The surface this binder covers on the phage P2 GpE-like tail protein has two parts: a helical face where nonpolar side chains lie among charged ones, and an extended strand near the C-terminus.

Target sequence: MTSTTKTITLDTPIQRGEQIITSVELRKPDAGSLRGVSLTDVLRMDVNALITVLPRISTPALTQPELMRLDPADLVQLGSEVAAFLLPKSAQVDVSPGM

Starting minibinder, 87 residues: SNDDDEELIIYAFPAEAPKGSGGRRVRIRLITEKGREWEGRLYTLTVEKDISVRELRELIRRAMRDVYSDRQIERVIRRVIEVIEAQ

Co-folded model of the target and the binder:
Amino acid sequence: MTSTTKTITLDTPIQRGEQIITSVELRKPDAGSLRGVSLTDVLRMDVNALITVLPRISTPALTQPELMRLDPADLVQLGSEVAAFLLPKSAQVDVSPGM
Amino acid sequence: SNDDDEELIIYAFPAEAPKGSGGRRVRIRLITEKGREWEGRLYTLTVEKDISVRELRELIRRAMRDVYSDRQIERVIRRVIEVIEAQ
């Protein structure tokens, strides 16, 4: 069974009042999660697309204001993991020495 | 850009290696854009913790030479080394 979730540790934890969010779990998006958002825009790392989709698939659910203030490196990491759920296998390449 | 808007965007970041692997994992998101056309790929490098810079460069070049130019590959190599050294 292939994994349908991925846990990402943030470089810059999100402060939500007294709570500090250090990691986020993303689940594979479905059609409902992508409602109103272009798949192409998500795959090209469009910021508006990412801040729309990420709240729908993250645990804890991130908010758009939090995503707007997120360290750019963390946004890229989250967006790239979303892309991993959506890209065809031909666009995903595993690389190891001695393969 | 000097090739009518063609651009390579490189995102490289560490990822958790599979349990029990004993190595490092780097994910590399590559996006090329030309005007409104684009192509994206995701490379997942899994290497030993003590991989040398020379070995890492050769590994990346072999994995990418059939799709990307030498100049593009050198940019990717530099970004991956930065990720490895920051750990």

At the start, the binder's third strand pairs with the target backbone at Ala91, Val93 and Val95, its first helix rests on the same stretch, and its first two strands meet the helical face. Each variant carries binder mutations and is compared with the working design, the best so far. All structures and outcomes here are computed, and only experiments could confirm them.

What do the conservative mutations I31V, L42I and D66E do together?

Result: The variant underperforms in silico. Binder Ile31 had touched target Arg44 and Met45, and binder Leu42 target Ala84 and Gln92, while position 66 lies in a loop without steady contact. No reliable pose emerges, so the cause stays open.

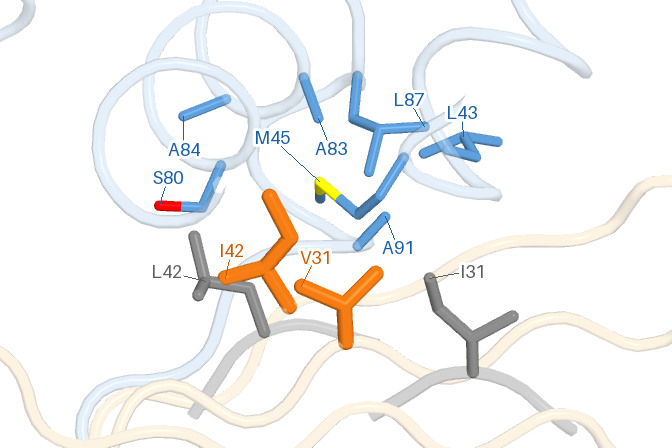
L42I and I31V, with old side chains gray and new ones orange, near target Leu43, Met45 and Ala84 in blue. Here and below, any dashes link polar atoms that lie close in one sampled model; the discussion ignores those that don't recur across predictions.

How does the binder respond to F13Y, R29L and L59K?

Result: The modelled interface improves, and this becomes the working design. On the first strand, Tyr13 keeps the ring's contact with target Gln77 and Ser80 and adds a hydrogen bond to Glu81. Binder Leu29 gives up arginine's bond to the target Leu43 backbone and rests against Ser80, while binder Lys59 bonds to the target Ser96 backbone. Any of the three could be responsible.

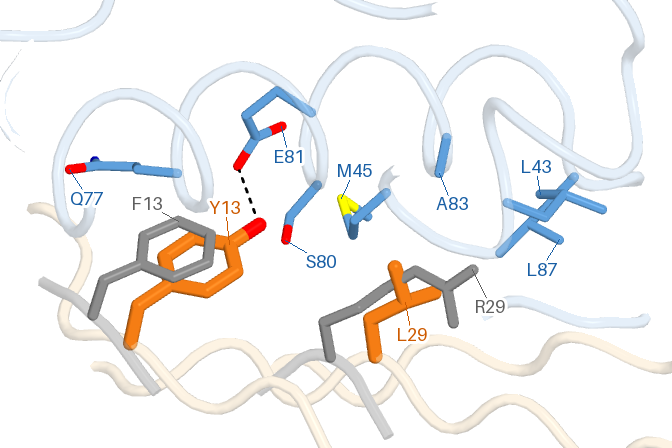
F13Y and R29L beside target Leu43, Gln77, Ser80 and Glu81.

What follows from Y13D, W38D, Y43M and T46V?

Result: The modelled interface deteriorates sharply, leaving no dependable pose. The binder loses aromatic rings that lay against target Ser80, Arg44 and Val93, and its new Asp13 may also repel target Glu81.

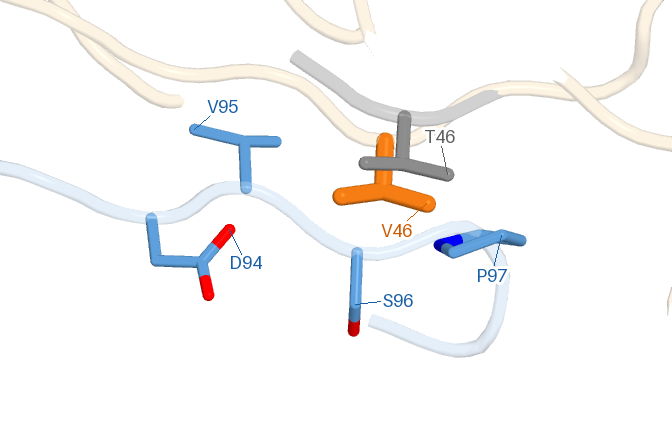
T46V, laid onto the earlier design's pose, near target Asp94, Val95 and Pro97.

Does K59M, in the first helix, make a difference?

Result: The variant performs about the same in silico, so Lys59 stays. Methionine lies along target Val95, Ser96 and Pro97, and this packing may offset the lost hydrogen bond to Ser96.

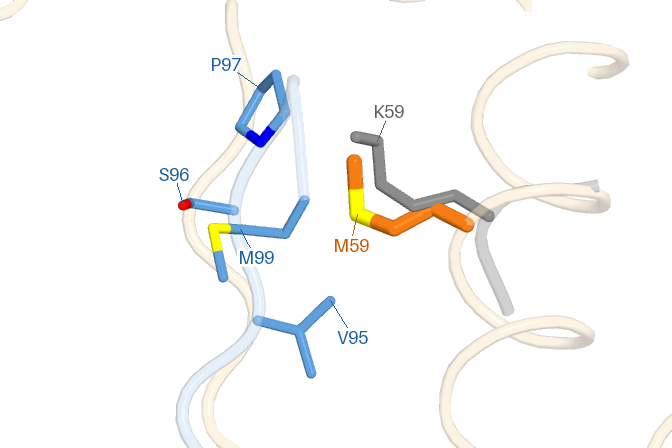
K59M beside target Val95, Ser96, Pro97 and Met99.

What about I31L, R41V and L45R?

Result: This variant underperforms badly in silico and cannot be placed with confidence. The original side chains touched target Leu43, Ala91 and Val95, respectively. Putting a charge against nonpolar Val95 is a plausible cause, though it is not tested alone.

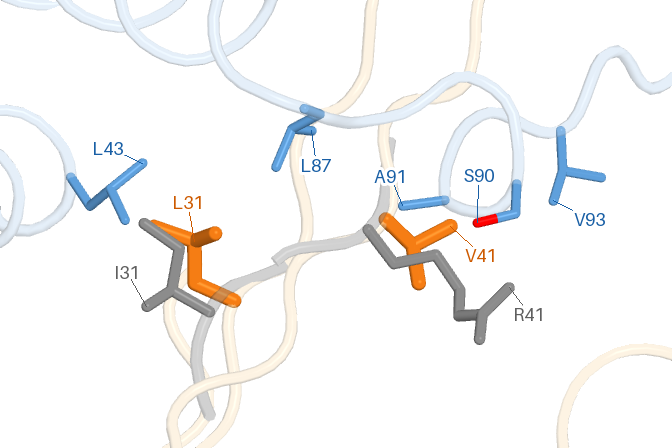
R41V and I31L, laid onto the earlier design's pose, near target Leu43, Ser90 and Ala91.

Where do Y13R, G40W, L42Y and L45Q lead?

Result: The modelled interface deteriorates greatly, with no trustworthy pose. Binder Gly40 and Leu42 sat by target Ala91, where the strands begin to pair, so large rings may crowd that junction. The variant also gives up tyrosine at target Glu81 and leucine at target Val95.

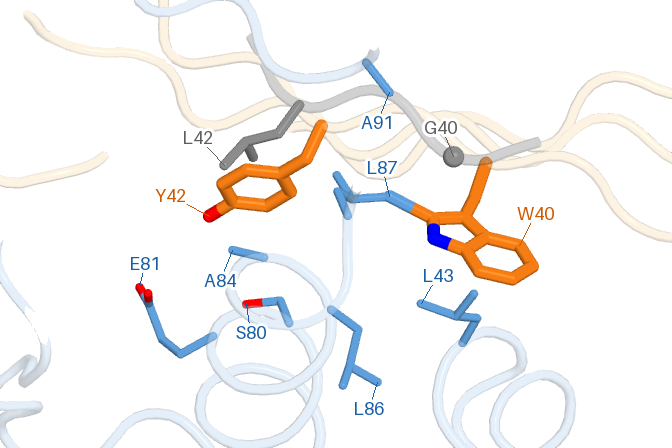
L42Y and G40W near target Ala84, Leu87 and Ala91.

What does L42I do by itself?

Result: It outperforms the working design in silico and is carried forward. Binder Ile42 keeps the backbone hydrogen bonds to target Ala91 and Val93 and adds packing against Ala84, Leu87 and Gln92. Isoleucine branches close to the backbone, which suits strands and apparently fits this niche. Its companions in the first variant, or the earlier background, may have masked the benefit.

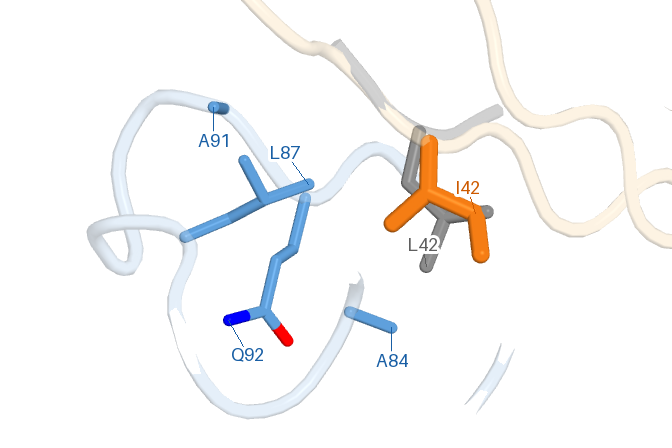
L42I among target Ala84, Leu87, Ala91 and Gln92.

And I84L, in the binder's second helix?

Result: The modelled interface is essentially unchanged, and the mutation is not kept. Neither side chain makes lasting contact with the target.

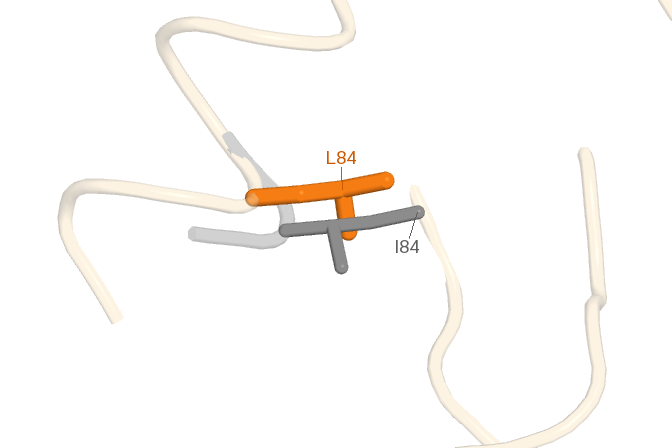
I84L, with no target residue close enough to draw.

How do L29H, E33T, G40P and R41V fare?

Result: Together they underperform in silico. Binder His29 gains hydrogen bonds to target Ser80 and the Leu43 backbone, but E33T removes the salt bridge to target Arg44, and R41V the bond to the target Ser90 backbone. These losses may outweigh the gains, and binder Pro40, though it touches target Leu87, may strain its strand.

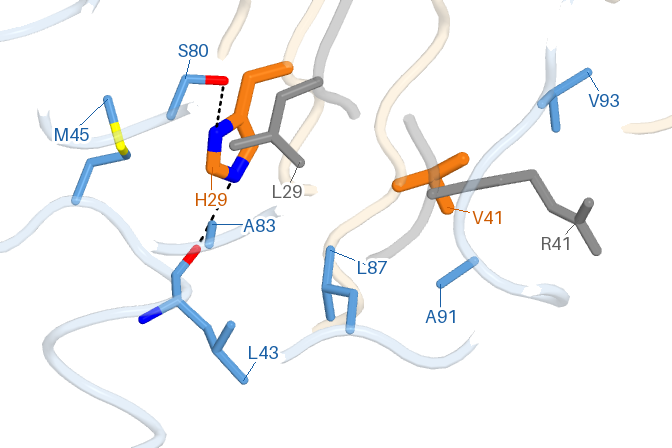
L29H and R41V near target Leu43, Ser80 and Ala91.

What happens with Y13W, G23R, L29F and K59L?

Result: The modelled interface deteriorates. Binder Phe29 reaches target Leu43, Met45, Ala83 and Leu87, binder Leu59 meets target Val95 and Pro97, and the loop arginine finds no steady partner. Binder Trp13, however, loses tyrosine's contacts with target Gln77 and Glu81, which the added nonpolar packing may not repay.

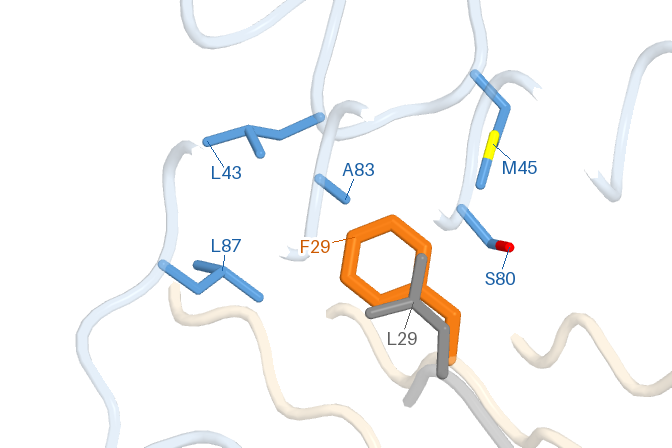
L29F among target Leu43, Met45, Ala83 and Leu87.

What is the effect of Y43N, on the third strand?

Result: The variant underperforms by a wide margin in silico, with no reliable pose. Binder Tyr43 lay against target Val93. Asparagine is smaller, more polar and less suited to strands, so it probably undermines both that packing and the neighbouring strand pairing.

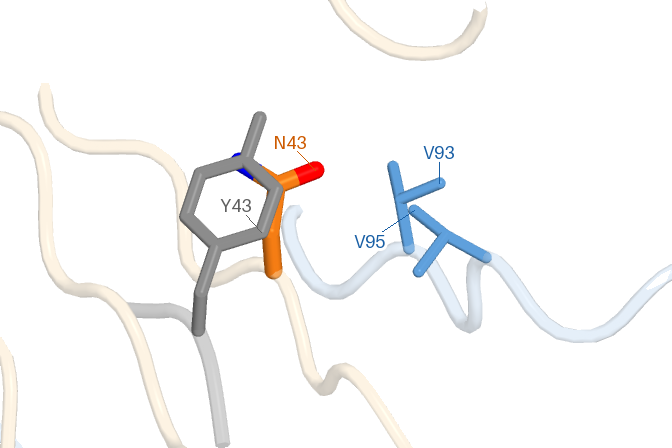
Y43N beside target Val93 and Val95.

How do Y13K, S21F and K59R compare with the working design?

Result: They underperform in silico. Binder Lys13 forms a salt bridge with target Glu81, and binder Phe21 and Arg59 both meet target Pro97. The ring's packing on target Gln77 and Ser80 is gone, suggesting that charge pairing cannot replace it.

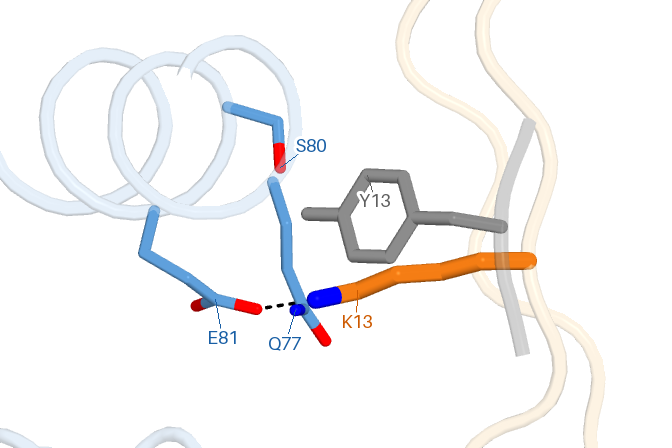
Y13K near target Gln77, Ser80 and Glu81.

What comes of E16K, W38I, G40P and K59L?

Result: The modelled interface deteriorates. Binder Ile38 settles against target Thr40 and Arg44, binder Pro40 against target Leu43 and Leu87, and binder Leu59 along target Val95 to Pro97. Little is lost beyond a graze of target Thr9 and binder Ile42's contact with target Gln92, so the contacts explain this poorly. Proline within a strand is again a suspect.

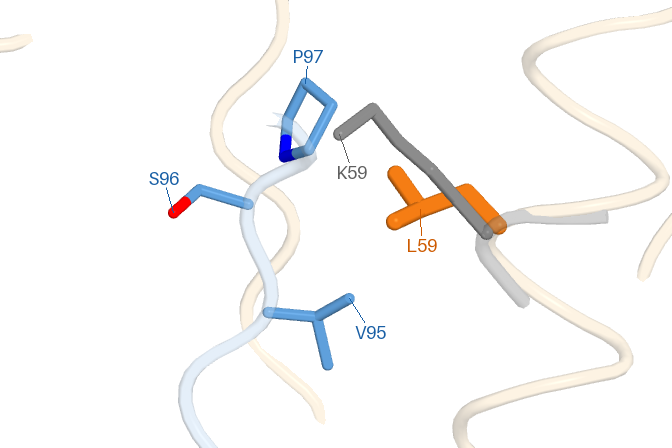
K59L beside target Val95, Ser96 and Pro97.

What if the mutations are Y11F, E33D, R41D and Y43F?

Result: The modelled interface deteriorates severely, and the binder's placement becomes uncertain. The tyrosines that touched target Met45, Val76 and Val93 lose their hydroxyls, the acid paired with target Arg44 shortens, and the charge beside target Ser90 reverses. Their effects cannot be separated.

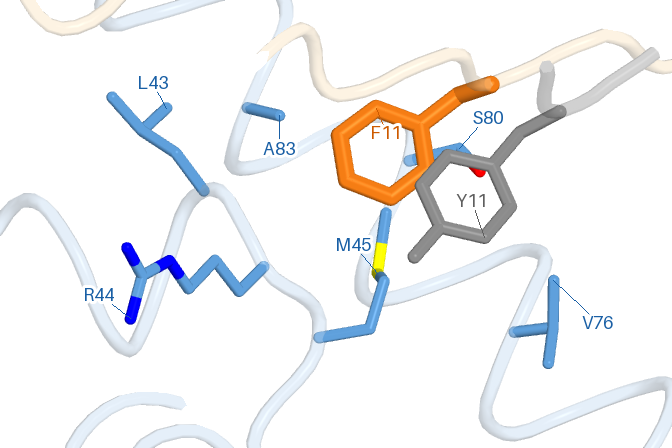
Y11F near target Arg44, Met45 and Val76.

How does Y13W behave alone?

Result: It underperforms in silico. Like tyrosine, tryptophan touches target Gln77, Ser80 and Glu81 and hydrogen-bonds to Glu81. The contacts therefore do not explain the difference, though the larger ring may fit less comfortably.

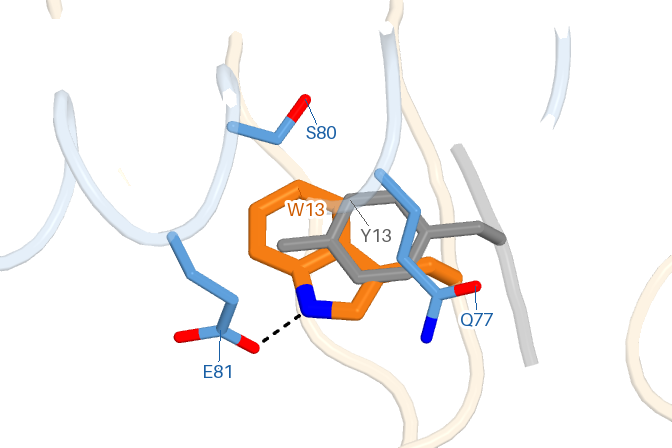
Y13W beside target Gln77, Ser80 and Glu81.

What do E16K, L45F and K59R bring?

Result: The modelled interface deteriorates. Binder Lys16 meets target Thr9, binder Phe45 stays on target Val95, and binder Arg59 only grazes target Pro97 and Gly98. Elsewhere the binder loses its hydrogen bond to target Glu81 and its packing on Val76, hinting at an unfavorable shift on the helical face.

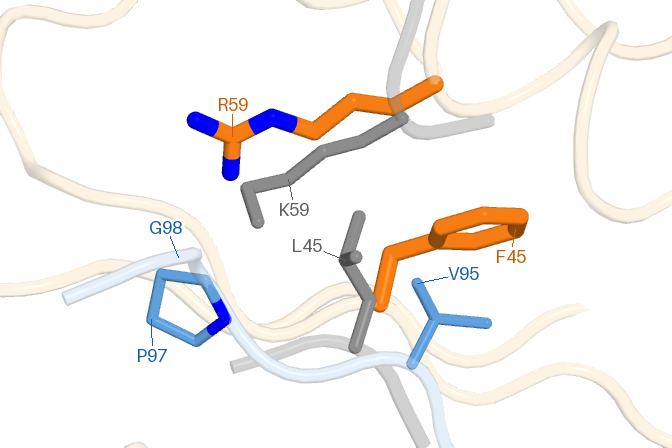
K59R and L45F near target Val95, Pro97 and Gly98.

And the combination of Y13W, S21T, L29F and I42L?

Result: It underperforms heavily in silico. Binder Leu42 loses target Leu87 and Gln92, and binder Trp13 loses target Glu81, in line with the single mutations that favored isoleucine and tyrosine. Binder Phe29 trades target Ser80 for nonpolar neighbours, while position 21 makes no steady contact.

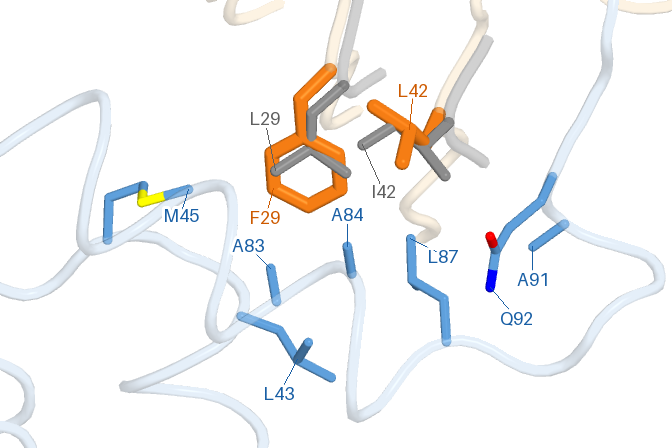
I42L and L29F near target Met45, Ala84, Leu87 and Gln92.

Where do I31V, W38I, R41F and K59M leave the binder?

Result: The modelled interface improves, and all four enter the working design. Binder Ile38 packs against target Thr40, Leu43 and Arg44, a patch that tryptophan only brushed. Binder Met59 engages target Val95, whereas lysine by now merely skimmed Pro97. Binder Val31 and Phe41 retain target Leu43 and Ala91, respectively, although the bond to Ser90 goes. Better nonpolar fit is a likely reason, but no single mutation can claim it.

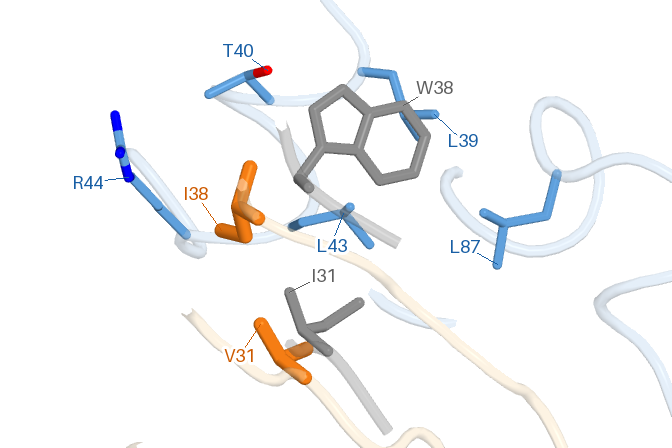
W38I and I31V near target Thr40, Leu43 and Arg44.

What do Y13L, L29I, I42V and T46V do?

Result: The modelled interface deteriorates steeply, with no credible pose. Binder Leu13 cannot make tyrosine's hydrogen bond to target Glu81, and binder Val42 may underfill the niche at target Ala84 and Leu87. The changes facing target Ser80 and Val95 may also contribute.

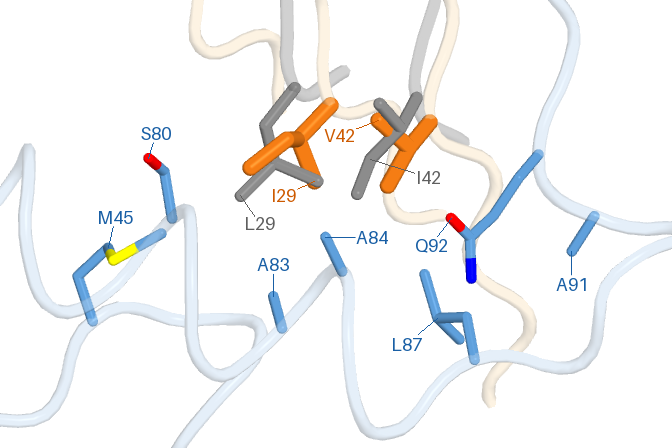
I42V and L29I near target Ser80, Ala84 and Leu87.

The best design overall carries F13Y, R29L, I31V, W38I, R41F, L42I and L59M. It far outperforms the start in silico, and its interface is predicted with confidence.

Final sequence: SNDDDEELIIYAYPAEAPKGSGGRRVRILLVTEKGREIEGFIYTLTVEKDISVRELREMIRRAMRDVYSDRQIERVIRRVIEVIEAQ

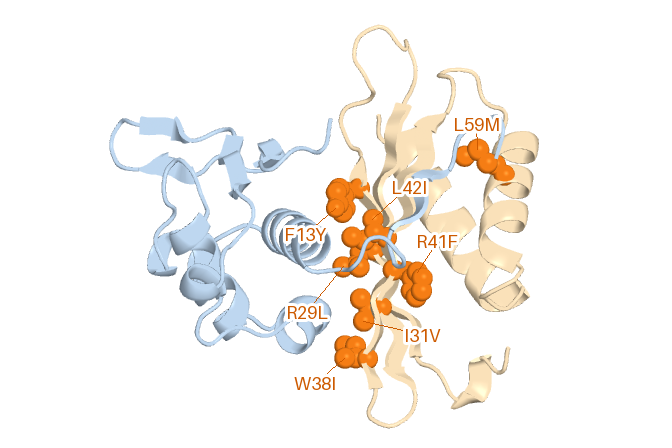
The final complex, with the target pale blue, the binder pale orange and side chains that differ from the start as orange spheres.

The predictions favor a binder whose positions 42, 44 and 46 pair backbone to backbone with target Ala91, Val93 and Val95. Single mutations support isoleucine at binder position 42, against target Ala84 and Leu87, and tyrosine at 43, over target Val93. Binder Leu45, Met59 and Ala63 give target Val95 nonpolar cover, though lysine serves about equally at 59.

On the helical face, they favor binder Tyr13, which offers both packing and a hydrogen bond to target Glu81. With less direct evidence, they favor moderate aliphatic side chains at binder positions 29, 31 and 38. The best design also retains binder Tyr11 against target Met45 and Val76, and salt bridges from binder Arg27 and Glu33 to target Glu81 and Arg44.

The clearest things to avoid in the binder are asparagine at 43 and tryptophan at 13. Combined mutations also caution against charge at 13, proline or bulk at 40, and polar side chains at 45.